# Editing a minibinder against Paenibacillus FliT

A tyrosine stands out among the leucines, isoleucines and charged residues that line a helical site on FliT, a flagellar protein from Paenibacillus. A 66-residue minibinder was edited against this target. All structures and binding effects described here were computed, and none is an experimental observation.

Target sequence: MSKVEEIMNRIENVTNQMITDLESASYIDLADFVDERDQWITELLAVHESQDLVPYESRILRILEQDKLLSARMIDFKEEAQKAIQKFQAAEKYKQVYDKEYTLDSVFFNRKK

Starting binder: MSILEELTEAVKNGDEEAIEEILKKAGGSARVINFLLKLKYLFKDFPFFRKFRKKILKEVFGIDDQ

Structure prediction before any mutation:
């Protein structure tokens, strides 16, 4: 089995598992999934000049389609996480929150909604 | 700047016009790289919430993280 095939299988497997477990997943489970899959995607991108990735296009598109299921759940979690962060910020008077929160959260959440 | 670098910046910024221009120039392998970058950055902000792990677990999931 080629290195690219092995990496593609890992990306597919971790995505399939998250979809299977999605109803019971916590935000930590989802964050771990994002980090794990990102590592494999980064490795795949690292070999794009020496390995032909074009034959894998349909499999990658299938994963993007599967991600639509994850997106709906992740949007719900992001909204609840933002509310929890806002409650924490109000109680702690910015002691525990980065000075960048208004920049990061408003740019990203506004764009994705 | 390489095709990967150009696409990466455009995908991170959500600049679909820039992505389309790059894909017109570069062809099929750039198209696949674009899809991989979209997978990579679709949920990029999610790990950020780990900084507030205890609060989110308690407030959202009712879990007291020991």

The binder met FliT mainly through its third helix, where every edit lay. Each variant was made from and compared with the parent, the best design up to that point.

## Variant 1: Phe52Tyr

Binder Phe52, which rested on target Ile85, became tyrosine. Predicted binding was unchanged, and the parent stayed. The new ring also lay on Ile85, suggesting that the hydroxyl added little.

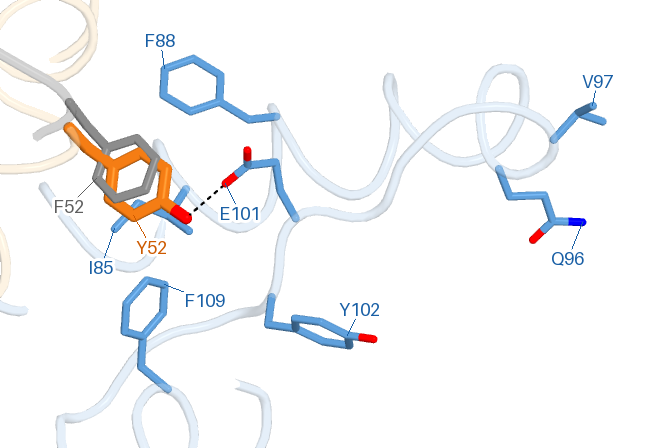
Phe52Tyr near target Ile85 and Phe88, with the old side chain in gray, the new one in orange and target residues in blue. Each close-up shows one of several predicted models, with close polar atoms joined by dashes; a bond that most other predictions lack is treated as absent in the text.

## Variant 2: Leu36Ile

Isoleucine replaced binder Leu36, which sat among target Ile41, Leu44, Leu45 and Ile60. Predicted affinity increased, and this variant became the parent. Ile36 lost Ile41 but kept the other neighbors. Its branching may have suited this hydrophobic patch, although the contacts did not explain the gain.

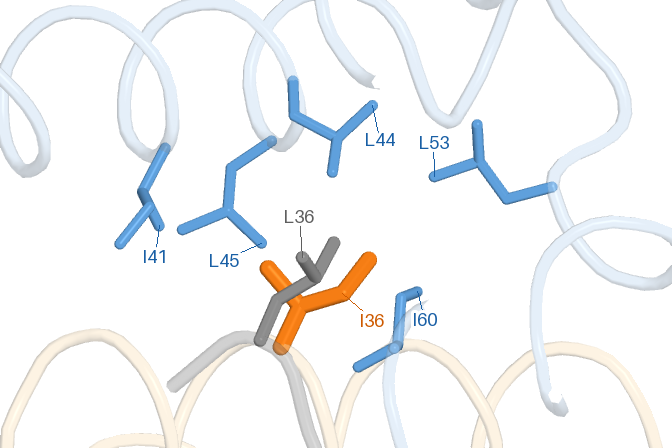
Leu36Ile among target Ile41, Leu44, Leu45 and Ile60.

## Variant 3: Leu42Ser

Binder Leu42, lying against target Asp67, was changed to serine. The edit was predicted to be advantageous and was carried forward. Ser42 hydrogen-bonded to Asp67, while target Arg37 gained a backbone hydrogen bond with binder Leu39 and contact with binder Phe43. Binder Arg50 lost its salt bridge to target Asp32. A polar side chain probably suited the Asp67 carboxylate better than a hydrocarbon did.

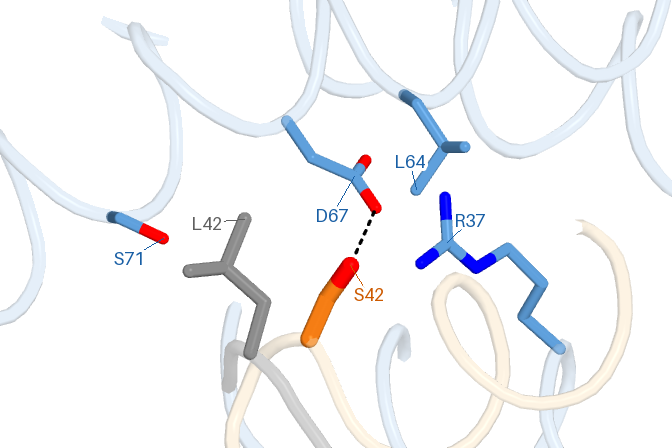
Leu42Ser beside target Arg37 and Asp67.

## Variant 4: Pro47Glu

Binder Pro47, which had no persistent target contact in the parent, became glutamate. The variant scored about level and was set aside. Glu47 found no partner either, and a new contact between binder Ile36 and target Leu53 brought no evident benefit.

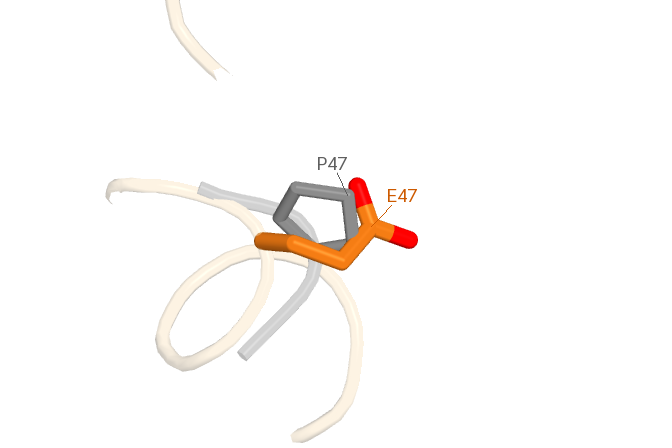
Pro47Glu, with no target residue near enough to draw.

## Variant 5: Ser42Lys

Lysine replaced binder Ser42, the hydrogen-bond partner of target Asp67. The edit was predicted to be tolerated, but serine stayed. Lys42 still touched Asp67, though that hydrogen bond and the recently gained contacts with target Arg37 disappeared. A positive charge near the carboxylate may have offset those losses.

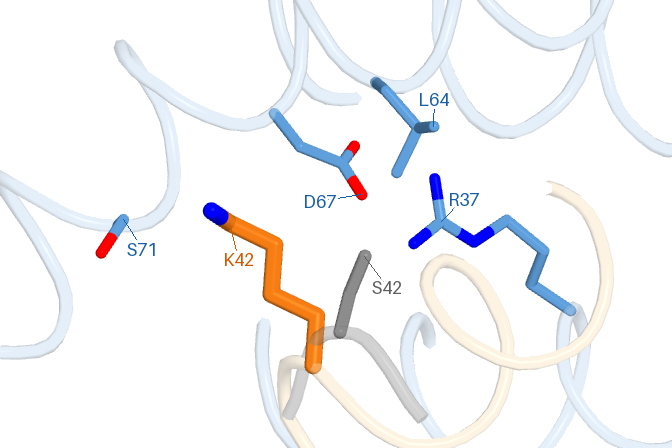
Ser42Lys with target Arg37, Leu64 and Asp67.

## Variant 6: Val60Leu

Binder Val60, in contact with target Ala84 and Ile85, was enlarged to leucine. Predicted affinity held steady, so the parent was retained. Leu60 touched target Ala81 and Ala84, apparently trading one hydrophobic contact for another.

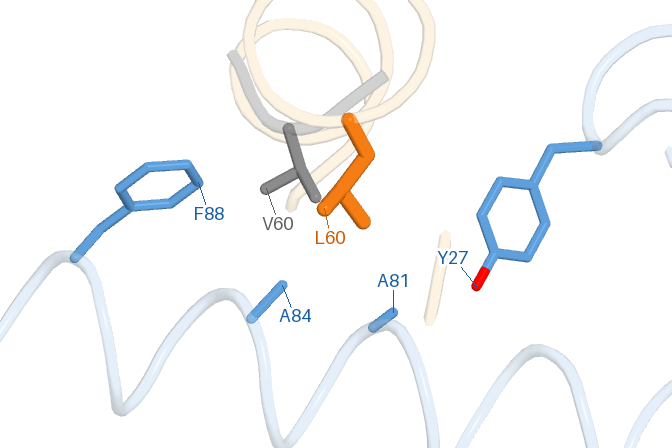
Val60Leu near target Ala81 and Ala84, with the old binder laid onto the new pose.

## Variant 7: Ile36Leu

Binder Ile36, nestled against target Leu44, Leu45 and Ile60, was returned to leucine. Predicted binding was unchanged, and isoleucine remained. Leucine regained target Ile41. Because the reversal did not undo the earlier gain, any preference between these isomers seemed to depend on the surrounding sequence.

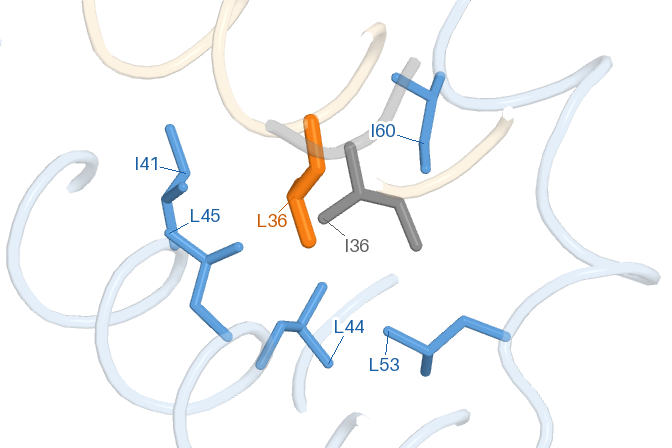
Ile36Leu among target Ile41, Leu44, Leu45 and Ile60.

## Variant 8: Phe48Glu

Glutamate replaced binder Phe48, which made no lasting contact with FliT. The variant was superior by the score and became the parent. Glu48 also stayed clear of the target. Binder Arg50 gained target Tyr27, and binder Val60 exchanged target Ala84 for Phe88. A charged residue may have suited this position outside the interface better than a hydrophobic ring, helping indirectly.

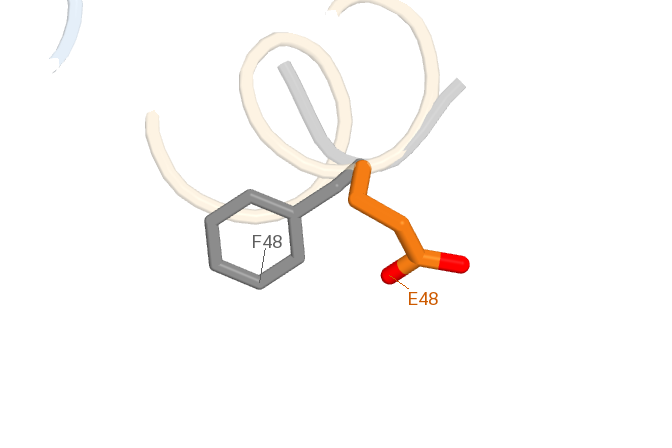
Phe48Glu, with no target residue within drawing range.

## Variant 9: Ile33Leu

Binder Ile33, which leaned on target His48, became leucine. Predicted affinity hardly moved, and the edit was dropped. Leu33 met the same histidine, which appeared indifferent to where the side chain branched.

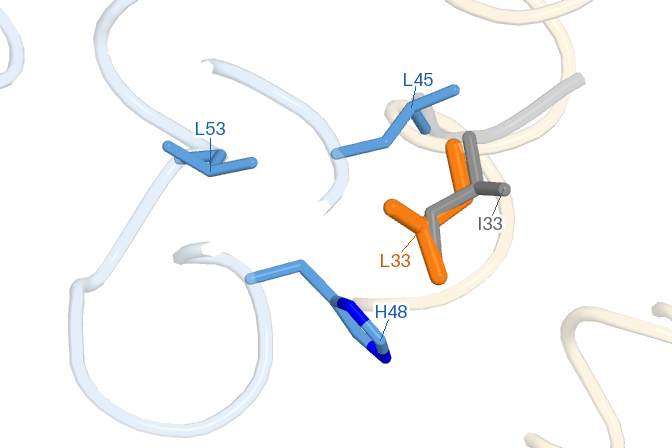
Ile33Leu beside target Leu45, His48 and Leu53.

## Variant 10: Phe35Trp

Binder Phe35, which covered target Glu57, Leu61 and Leu64, was changed to tryptophan. The result was level by the score, leaving the parent in place. Trp35 kept those neighbors and added a hydrogen bond to Glu57. That bond may have been worth little more than the bonds to water it would replace.

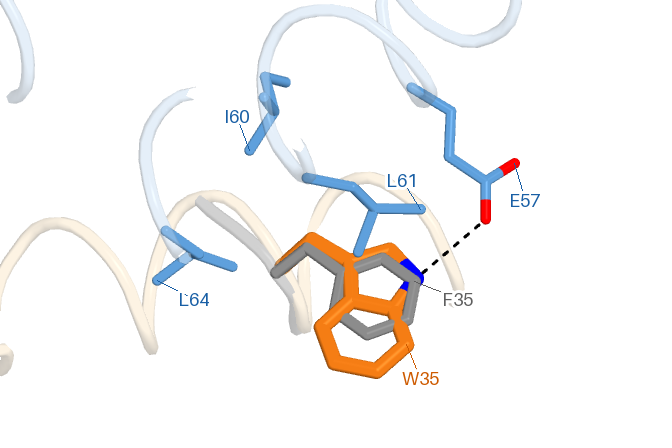
Phe35Trp against target Glu57, Leu61 and Leu64.

## Variant 11: Ser42Phe

Phenylalanine replaced binder Ser42, which was hydrogen-bonded to target Asp67. Predicted binding was reduced, and the edit was rejected. The ring touched target Asp67 and Lys68 without a hydrogen bond. Target Arg37 lost its bond to binder Leu39 and its contact with binder Phe43, and binder Lys38 left target Leu64. Unlike lysine, phenylalanine presumably offered the carboxylate nothing in compensation.

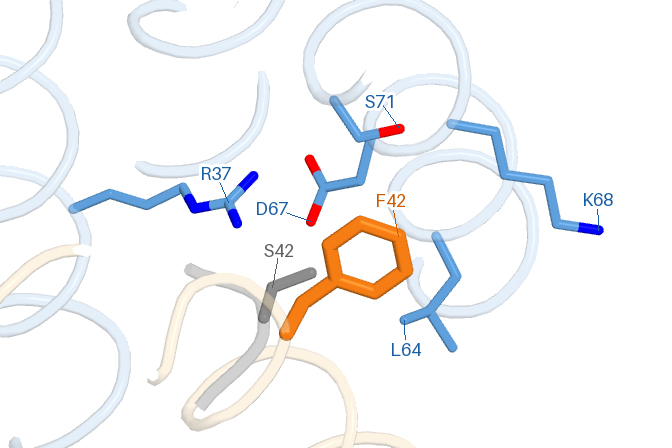
Ser42Phe near target Arg37, Asp67 and Lys68.

## Variant 12: Ile56Val

Binder Ile56, touching target Ile85 and Phe108, was shortened to valine. The edit was predicted to be neutral and was not kept. Val56 reached both residues, so the missing methyl group appeared dispensable.

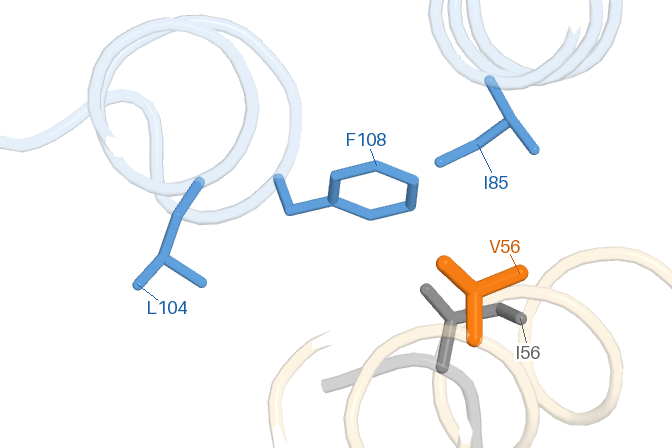
Ile56Val with target Ile85, Leu104 and Phe108.

## Variant 13: Ser42Tyr

Binder Ser42, still paired with target Asp67, became tyrosine. Predicted affinity decreased, so serine was retained. Tyr42 lay against target Asp67 and Ser71 without a hydrogen bond, and the same contacts with target Arg37 vanished. Lysine had lost those too without penalty, which pointed to a bulky ring beside the carboxylate as the likelier problem.

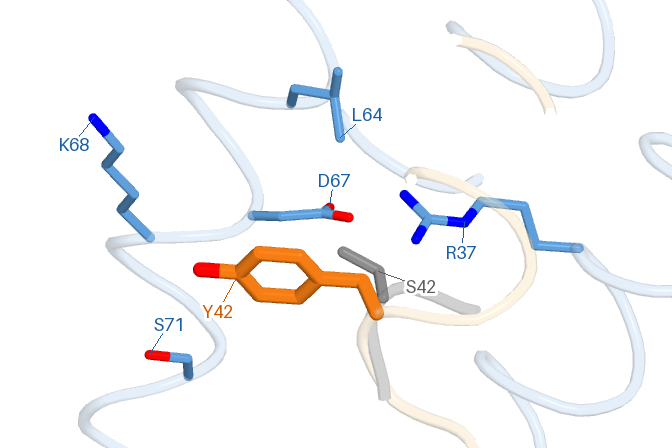
Ser42Tyr near target Arg37, Asp67 and Ser71.

## Variant 14: Pro47Glu

Binder Pro47, still without a regular target partner, was changed to glutamate in a parent that now carried Glu48. The edit was predicted to stabilize the complex and was carried forward. The contacts did not explain why: Glu47 lay near the like charge of target Asp35, and binder Phe43 lost target Ser71. Removing proline may have favored the helix, but the earlier neutral result implied that any benefit depended on context, perhaps on Glu48.

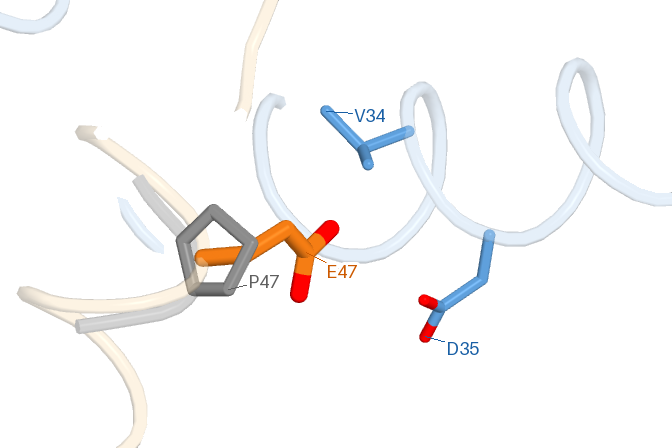
Pro47Glu beside target Val34 and Asp35.

## Variant 15: Ser29Asp

Aspartate replaced binder Ser29, which only grazed target Val54. Predicted binding was unchanged, as was the parent. Asp29 brushed target His48 and Val54, probably too lightly to matter.

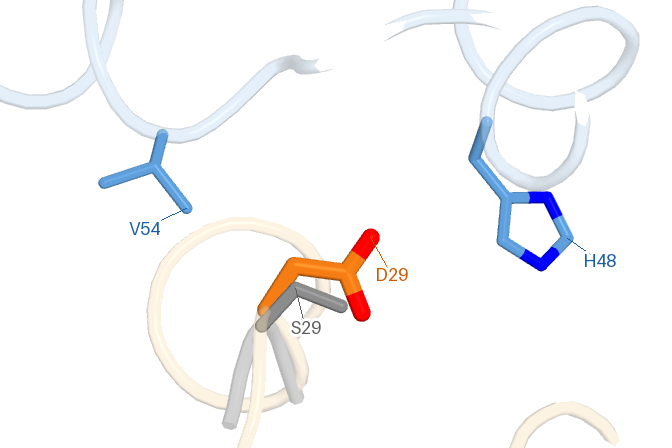
Ser29Asp near target His48 and Val54.

## Variant 16: Phe52Glu

Binder Phe52, resting on target Ile85, became glutamate. The edit was predicted to be tolerated but was not adopted. Glu52 had no sustained contact with FliT. Together with the tyrosine variant, this suggested that a ring here contributed little.

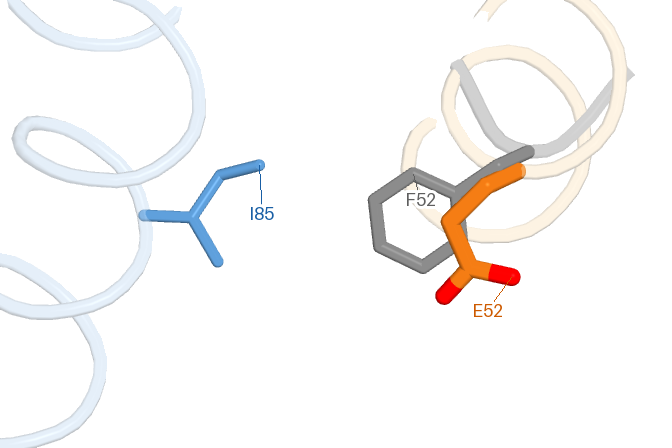
Phe52Glu beside target Ile85.

## Variant 17: Phe46Gln

Glutamine replaced binder Phe46, which was surrounded by target Tyr27, Leu30, Ala31, Val34 and Met74. Predicted affinity decreased sharply, and the parent stood. Gln46 kept only Val34. Binder Phe49 picked up target Leu30 and Met74 while losing Lys78, and binder Leu39 lost its bond to target Arg37. A smaller, polar amide most likely could not fill this hydrophobic pocket as the ring had.

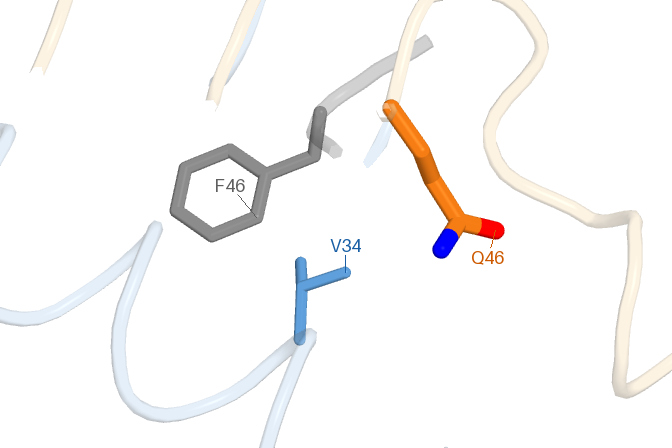
Phe46Gln beside target Val34, with the old binder laid onto the new pose.

## Variant 18: Phe43Gln

Binder Phe43, enclosed by target Phe33, Val34, Arg37, Asp67, Leu70 and Met74, was changed to glutamine. The edit was predicted to be damaging and was discarded. Gln43 touched Val34 and hydrogen-bonded to Asp67, while binder Lys38, Leu39 and Ser42 each lost an interaction. The new bond apparently could not repay the lost hydrophobic packing.

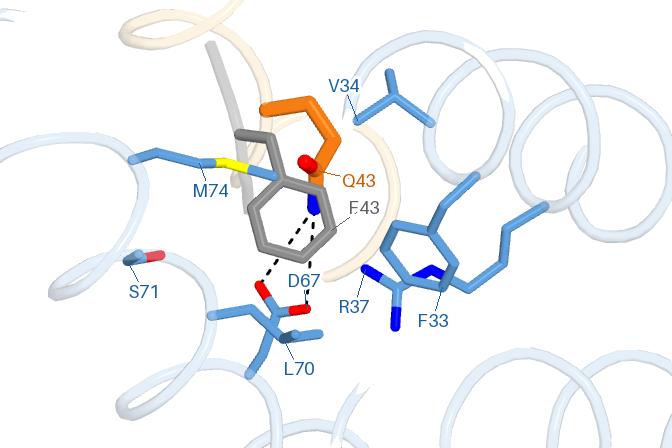
Phe43Gln among target Phe33, Val34, Asp67, Leu70 and Met74.

## Final design: Leu36Ile/Leu42Ser/Pro47Glu/Phe48Glu

Variant 14 was the best design overall. It was far superior to the starting binder by the score, and its interface was predicted with confidence.

Final binder: MSILEELTEAVKNGDEEAIEEILKKAGGSARVINFILKLKYSFKDFEEFRKFRKKILKEVFGIDDQ

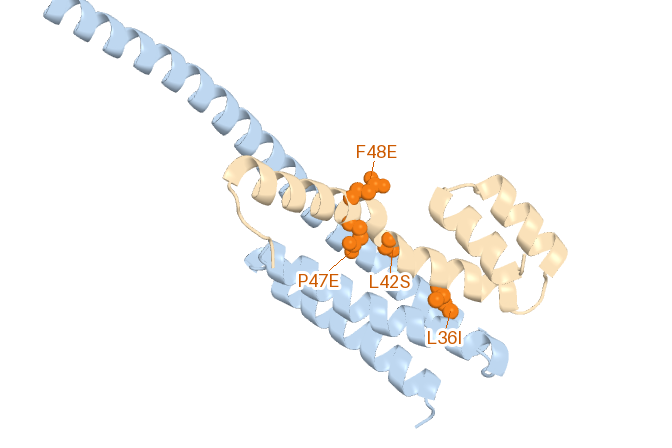
The final complex, with FliT in pale blue, the binder in pale orange and side chains that differ from the start as orange spheres.

## What FliT wanted from a binder

The predictions favored large hydrophobic side chains at binder positions 43 and 46, facing the surface around target Val34 and Met74. At binder position 42, they favored serine hydrogen-bonded to target Asp67, with lysine an acceptable alternative. Leucine or isoleucine served at binder positions 33 and 36, and phenylalanine or tryptophan at 35.

Binder Val32, Leu37, Leu39 and Phe49 extended the packing, and binder Arg31, Lys40 and Arg50 formed salt bridges with target Glu57, Asp38 and Asp35, respectively, although none of these was edited. Binder positions 29, 52, 56 and 60 tolerated the edits tried. Outside the packed core, glutamate was favored at binder position 48 and, once that was present, at 47.

By these predictions, the choices to avoid were leucine or an aromatic ring at binder position 42, and a polar residue such as glutamine in place of binder Phe43 or, above all, Phe46.